Nanobody replacements against Calditrichota methylmalonyl-CoA epimerase

The nanobody covers a stretch of beta strands on methylmalonyl-CoA epimerase from Calditrichota, together with neighbouring loops and the C-terminal end of the chain shown. This surface mixes hydrophobic side chains with charged ones. All structures and binding effects described here are predicted by computation, and none is measured in a laboratory.

Target sequence: MLKKIDHIGIAVENLDDIIRTLQDGFGLLPNFKENIPDQLFRVAVYTLGESVVEYLEPTSPDSGVARFINDGKNRLHHIAFRVDNLSETLKSLKEKGFQLIDEKPKDGASGKKVAFLHPKSFNGILIELCEYPFDDKE

Starting nanobody: QVQLQESGGGLVQAGGSLRLSCAASGSISRFYDLGWYRQAPGKQRELVAVIIGGKPRYADSVKGRFTISRDNAKNTVYLQMDSLRPEDTAVYYCNAGPAAFPNIQYWGQGTQVTVSS

Predicted starting complex, target first:
Amino acid sequence: MLKKIDHIGIAVENLDDIIRTLQDGFGLLPNFKENIPDQLFRVAVYTLGESVVEYLEPTSPDSGVARFINDGKNRLHHIAFRVDNLSETLKSLKEKGFQLIDEKPKDGASGKKVAFLHPKSFNGILIELCEYPFDDKE
Amino acid sequence: QVQLQESGGGLVQAGGSLRLSCAASGSISRFYDLGWYRQAPGKQRELVAVIIGGKPRYADSVKGRFTISRDNAKNTVYLQMDSLRPEDTAVYYCNAGPAAFPNIQYWGQGTQVTVSS
Repeated sequence: MLKKIDHIGIAVENLDDIIRTLQDGFGLLPNFKENIPDQLFRVAVYTLGESVVEYLEPTSPDSGVARFINDGKNRLHHIAFRVDNLSETLKSLKEKGFQLIDEKPKDGASGKKVAFLHPKSFNGILIELCEYPFDDKE
Repeated sequence: QVQLQESGGGLVQAGGSLRLSCAASGSISRFYDLGWYRQAPGKQRELVAVIIGGKPRYADSVKGRFTISRDNAKNTVYLQMDSLRPEDTAVYYCNAGPAAFPNIQYWGQGTQVTVSS
């Protein structure tokens, strides 16, 4: 069902402070930065080997990201897991009574499919599920 | 923002080869997922080949004939198409997006590939 952690997202008050801290402390630079105006946040992405961490700074108090840090403390935004079959996984969770944010997979870049699960059913934790296209079991 | 531009399409006889290129105007780091789609006349756009997590993956219809690759120094993605068939005739589109944000996608304008029998 779940194969591996795909990535972790962290909500932060100030992205530039995070970038400078990681540079000063570890000599790390983000692999990319992007402003996402449609979703009201900026992001910096770090890949260390096969692990990915993304830092999200809200650009408006109306951002969904802003709710995670409204007390002024940086914290986990979400964990993303890979699944083999997103539609089947969502169907199974719904039949078991779990709440979903996305009832059906959403199409993403390069054929990925994604869906968020509702934190109310997951102990307050925002979970994202990702399916990659074309089975590559070898 | 990233802008993508395809090139390398054209007319080729069945059994021939073409190499498509997709040049990016912004940085496409190695942490972008990359893909090639195609759309034949009157059909839905379909995914053909992708690089996700640095690993190429292919639709069954093109496996063994097409090869996707990237050159990060040139900000370019390639699709090498060998053993072309008339059913490969389509407009081919380049697609890219950051791996951590699958909802963010950038598309090229497309390049026509025509395979004559």

Numbering runs sequentially along each chain, without an antibody scheme. Each variant is made from and compared with the working design, meaning the best so far, and its replacements are kept only if it does better.

With G35D, V50P, I104Q and Y106L, the nanobody is predicted to bind far more loosely. Beforehand, its CDR3 Ile104 rests against target Ile36 and its Tyr106 hydrogen-bonds to target Glu34, while CDR1 Gly35 and CDR2 Val50 lie by target Ser110. The variant cannot be placed reliably, so its contacts are unknown, though proline may distort the strand carrying position 50.

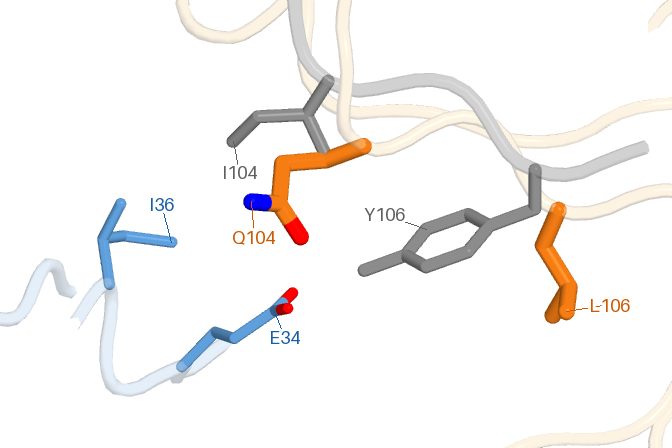
I104Q and Y106L beside target Glu34 and Ile36, with old side chains gray, new ones orange and target residues blue. Here and below, any dashes link polar atoms that lie close in one sampled model; the text counts only contacts that most of the models share.

S29G, R57N, Y58Q and G97H together make a much looser binder in the prediction. In the working design, CDR2 Arg57 lies along target Tyr132, Phe134 and Asp136, and the other three positions only graze the target. Asparagine may be too short to cover that loop, but no dependable structure shows this.

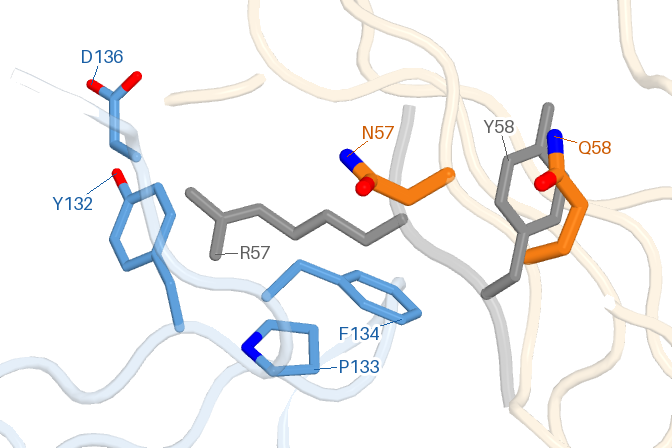
R57N and Y58Q near target Tyr132, Phe134 and Asp136.

Set against the working design, the variant with R57Y and Y106D is expected to bind far more weakly. Its placement is uncertain. Aspartate puts a negative charge where binder Tyr106 bonds to target Glu34, so repulsion is one possible cause.

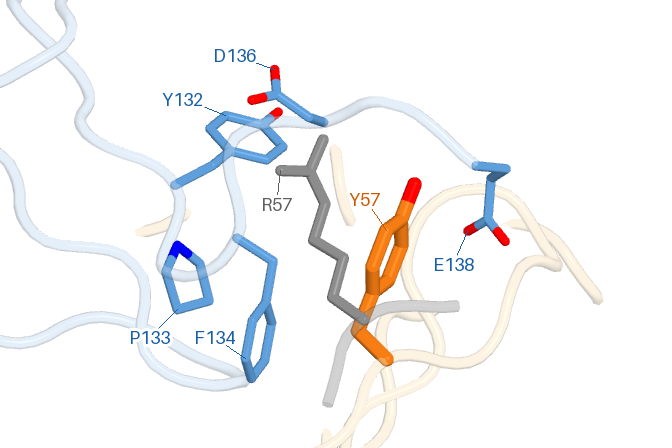
R57Y near target Tyr132, Phe134 and Asp136.

When F31T, R57F, A59V and N95L are introduced, the modelled complex is weaker. Originally, CDR1 Phe31 touches target Asn31 and Thr47, CDR2 Arg57 and Ala59 meet target Phe134, and CDR3 Asn95 hydrogen-bonds to the backbone of target Ser110. A leucine side chain cannot make that bond, although the new contacts are unresolved.

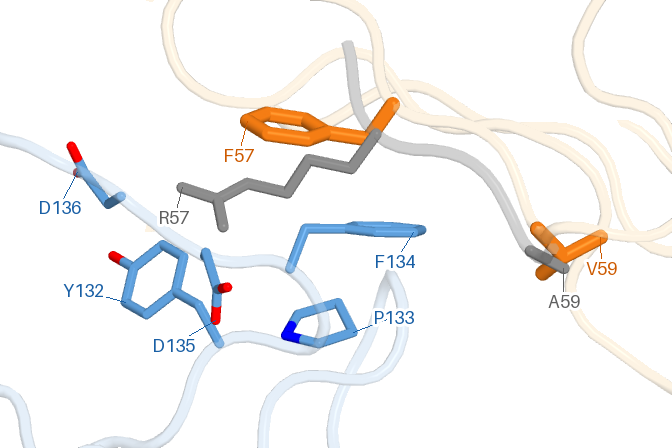
R57F and A59V near target Tyr132, Phe134 and Asp136.

Y32R with F101L seems to help predicted binding, and this variant becomes the working design. In CDR1, Tyr32 leans on target Phe32, whereas Arg32 forms a salt bridge with target Asp6 and hydrogen-bonds to target Tyr132 and the backbones of Asp6 and Glu50. In CDR3, Leu101 keeps the hydrophobic contact with target Phe41 and Val43, trading Glu54 and Leu56 for Phe32. The new polar network plausibly outweighs repulsion from nearby target Arg82, but neither replacement is tested alone.

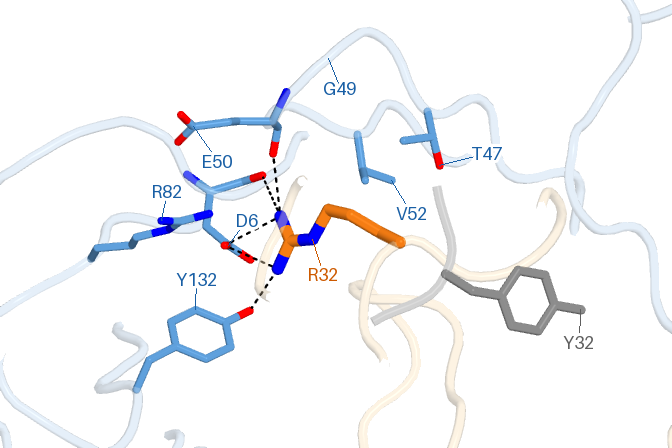
Y32R among target Asp6, Glu50, Arg82 and Tyr132, with the old binder laid onto the new pose.

Comparing I52N, K55R, A99L and N103S with the working design, the predicted advantage goes to the working design. CDR2 position 55 switches its salt bridge from target Glu50 to Asp136. CDR3 position 99 gives up a backbone hydrogen bond to target Lys112 and instead meets Asn31, Phe32 and Val45. Binder Asn52 still touches target Tyr132, and position 103 stays peripheral.

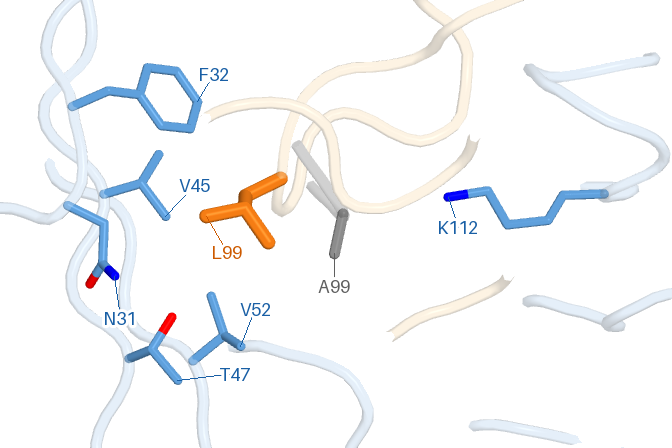
A99L with target Asn31, Phe32, Val45 and Lys112.

Carrying D33Y, Y58T, N95R and L101I, the nanobody is computed to bind far more loosely. Binder Asp33 and Asn95 sit at the edge of target Ser110, and Leu101 lies against target Phe32, Phe41 and Val43. Larger side chains might crowd the Ser110 loop, but without a trustworthy pose the cause stays open.

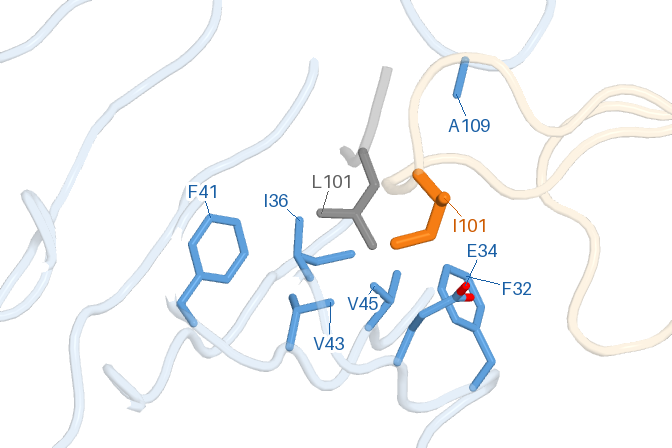
L101I near target Phe32, Phe41 and Val43.

R30K, R57Q, L101W and Y106G are expected to make a much looser binder. Glutamine cannot keep the salt bridge that binder Arg57 now forms with target Asp136, and glycine removes the CDR3 ring resting on target Phe32. Tryptophan may also overfill the site of binder Leu101, though no clear binding arrangement emerges.

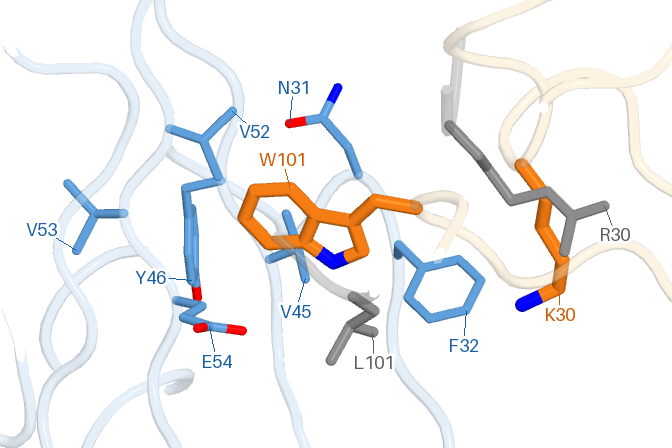
L101W and R30K near target Asn31, Phe32, Val45 and Glu54, with the variant laid onto the earlier design's pose.

Next to the working design, the variant with K55R and A100Y binds more weakly in the model. Binder Arg55 stays beside target Glu50 but loses the salt bridge. In CDR3, Ala100 fits against target His7 and Glu54, while Tyr100 moves to Phe32, Ile36, Val43 and Val45 and hydrogen-bonds to Glu34. Several CDR1 contacts vanish, so accommodating the ring may carry a cost elsewhere.

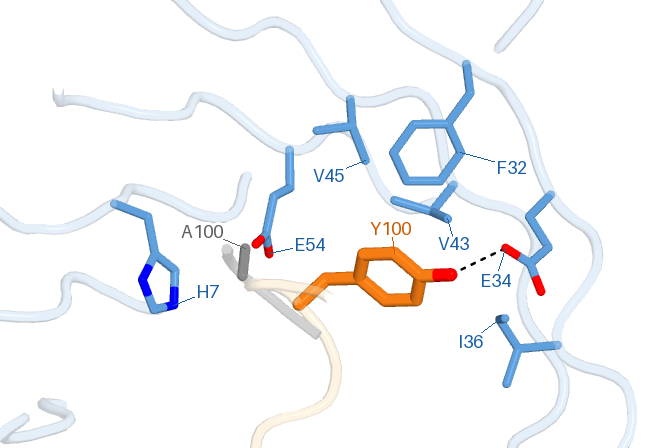
A100Y with target His7, Phe32, Glu34 and Glu54.

When F31L, D33Y, A100T and I104V go in, the predicted complex is weaker. Binder Thr100 adds hydrogen bonds to target His7 and Glu54, CDR1 Tyr33 adds one to target Tyr132, and the other two positions keep their partners. However, binder Arg32 loses its salt bridge to target Asp6, which may outweigh those gains.

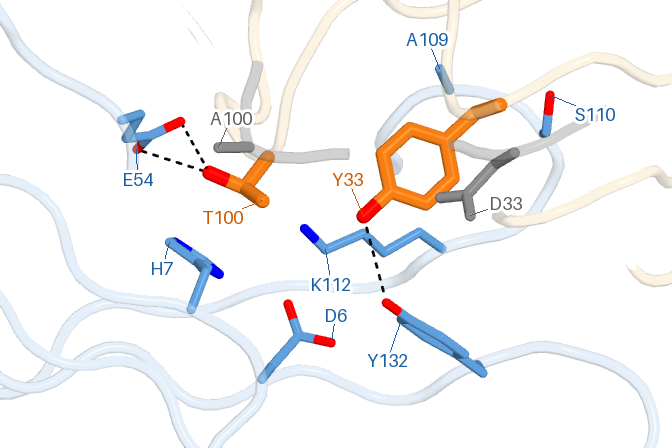
A100T and D33Y with target His7, Glu54, Lys112 and Tyr132.

The set R32Y, I52N, P98Y and L101F seems about neutral for predicted binding, and is not kept. It reverses both earlier retained replacements. Binder Tyr32 lacks the bridge to target Asp6 but hydrogen-bonds to target Arg82, while CDR3 Tyr98 keeps proline's contact with target Phe32 and adds a hydrogen bond to Glu34. These bonds may make up for the reversals.

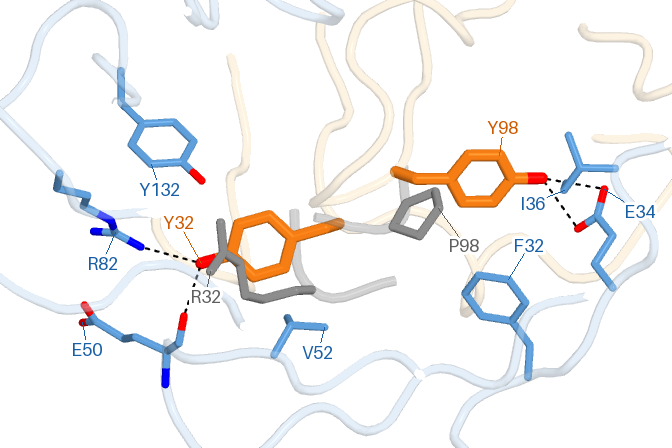
R32Y and P98Y with target Phe32, Glu34, Glu50 and Arg82.

For G54T, P98R, A99V and I104E against the working design, the computed advantage goes to the variant, and all four are carried forward. Binder position 98 leaves target Phe32 and forms a salt bridge with Glu34. Binder Val99 meets target His7 in place of the backbone bond to Lys112, Glu104 gives up target Ile36, and CDR2 Thr54 makes no lasting contact. Binder Asp33 also regains a salt bridge with target Lys112. Better charge pairing is a plausible explanation, though the credit belongs to the set.

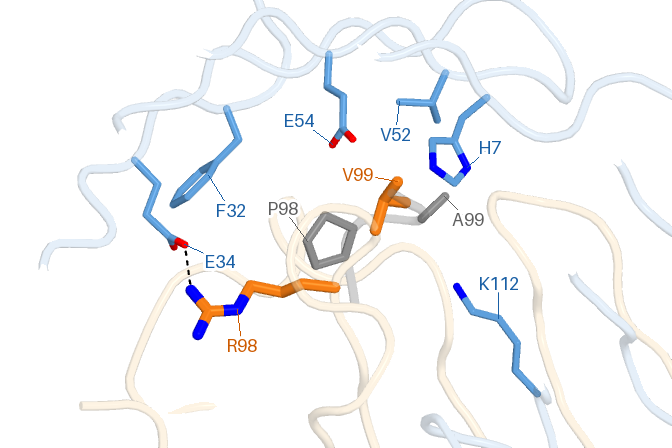
A99V and P98R with target His7, Phe32, Glu34 and Lys112.

With Y58F and R98D, the nanobody is predicted to bind far more loosely than the new working design. Either ring at CDR2 position 58 only brushes target Phe134. Binder Asp98 loses the salt bridge to target Glu34 and carries the same charge as that residue, making the charge reversal the likelier cause.

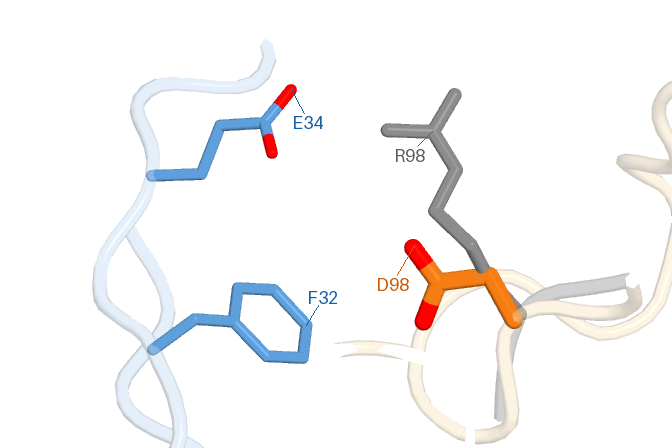
R98D beside target Phe32 and Glu34.

R30K, V99T, N103Y and Q105V make a much looser binder in the model. CDR1 Lys30 preserves a salt bridge to target Glu34. In CDR3, Thr99 leaves target His7, position 103 moves from target Lys106 to hydrogen-bond with His7 and Glu128, and Val105 loses glutamine's bond to the backbone of target Gly108. Binder Ala100 also leaves target Phe41 and Val43, suggesting that the loop sits less well.

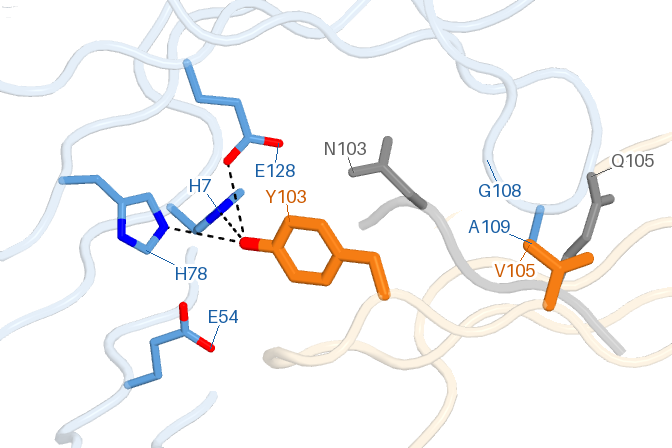
N103Y and Q105V near target His7, Gly108 and Glu128, with the old binder laid onto the new pose.

Relative to the working design, the variant with R98P, V99A, L101F and E104Q is expected to bind far more weakly. Binder Ala99 recovers its backbone bond to target Lys112, and Phe101 reaches target Phe41 and Val43 as well as Ile36. Pro98, however, has no stable partner, and the missing bridge to target Glu34 may matter more than these gains.

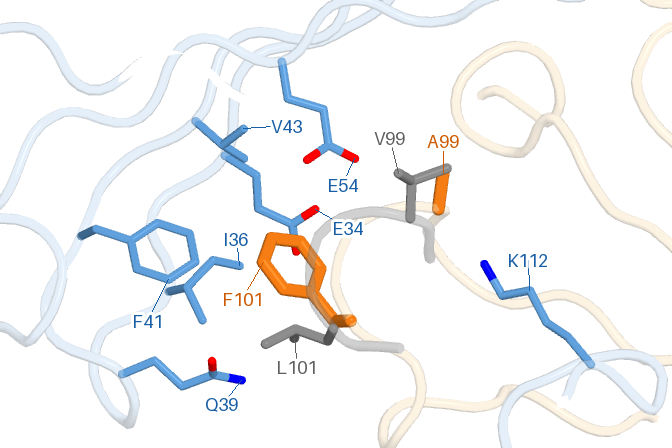
L101F and V99A with target Ile36, Phe41, Val43 and Lys112.

When R57K, R98N, A100G and P102G are introduced, the computed complex is far weaker. Binder Lys57 keeps the bridge to target Asp136 but loses arginine's hydrogen bonds to the Pro133 and Phe134 backbones, and Asn98 loses target Glu34. The glycines shed contacts with target Phe41, Val43, Val114 and Phe116 and probably make CDR3 floppier. The nanobody also shifts on the target.

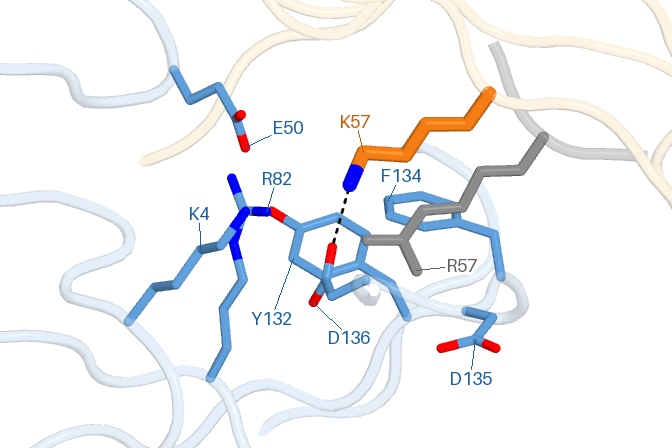
R57K near target Lys4, Arg82, Phe134 and Asp136.

R57N, A96P, R98H and Q105Y seem to hurt predicted binding severely. They remove the binder arginines paired with target Asp136 and Glu34 and the glutamine bonded to target Gly108, and put a proline near target Ala109. The complex is too uncertain to separate these effects.

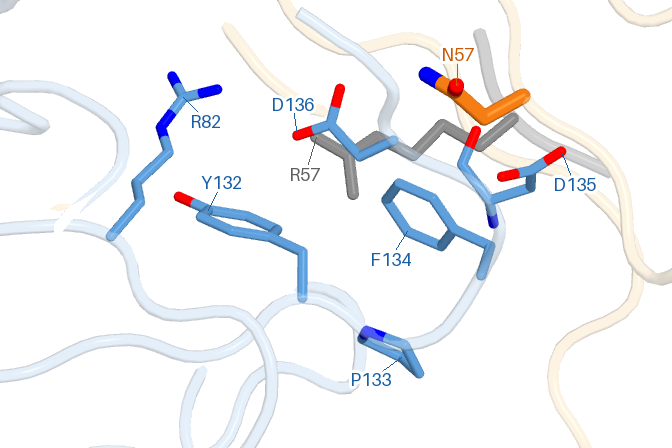
R57N near target Arg82, Pro133, Phe134 and Asp136.

Weighing Y58S and G97I against the working design, the prediction strongly favors the working design. CDR2 Tyr58 and CDR3 Gly97 only skim target Phe134 and Ala109 respectively, and the variant has no settled placement, so contacts do not explain the loss. These residues may instead support the shape of the nanobody's loops.

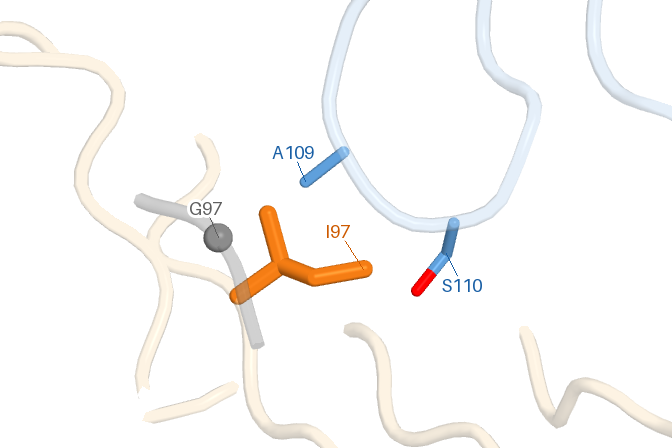
G97I beside target Ala109 and Ser110.

The best design overall carries Y32R, G54T, P98R, A99V, F101L and I104E. It is predicted to bind far better than the starting nanobody, with moderate confidence in its modelled interface.

Final nanobody: QVQLQESGGGLVQAGGSLRLSCAASGSISRFRDLGWYRQAPGKQRELVAVIIGTKPRYADSVKGRFTISRDNAKNTVYLQMDSLRPEDTAVYYCNAGRVALPNEQYWGQGTQVTVSS

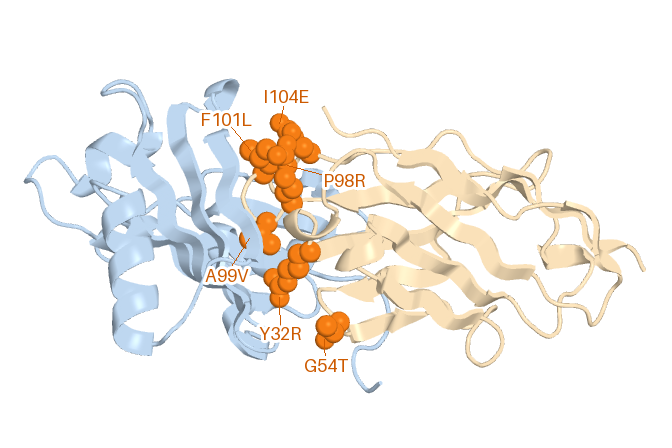
The final complex, with the target pale blue, the binder pale orange and side chains that differ from the start as orange spheres.

The predictions favor a binder that meets this target's acidic residues with long, positive side chains: Arg98 and Arg30 for target Glu34, Arg32 for Asp6, Lys55 for Glu50 and Arg57 for Asp136. Binder Asp33 supplies the opposite pairing with target Lys112. The case is strongest for Arg98, since every variant that removes it fares far worse, although each has other replacements too. Tyrosine at position 32 can tie in one combination.

In CDR3, the predictions favor modest nonpolar side chains from Val99 to Pro102, facing target His7, Ile36, Phe41, Val43, Val114 and Phe116, with binder Asn95 and Gln105 bonding to the backbone of target Ser110 and Gly108. They disfavor combinations that put an acid near target Glu34, replace binder Arg57 or Tyr58, or add bulk at binder Gly97 or Ala100, even where new hydrogen bonds appear.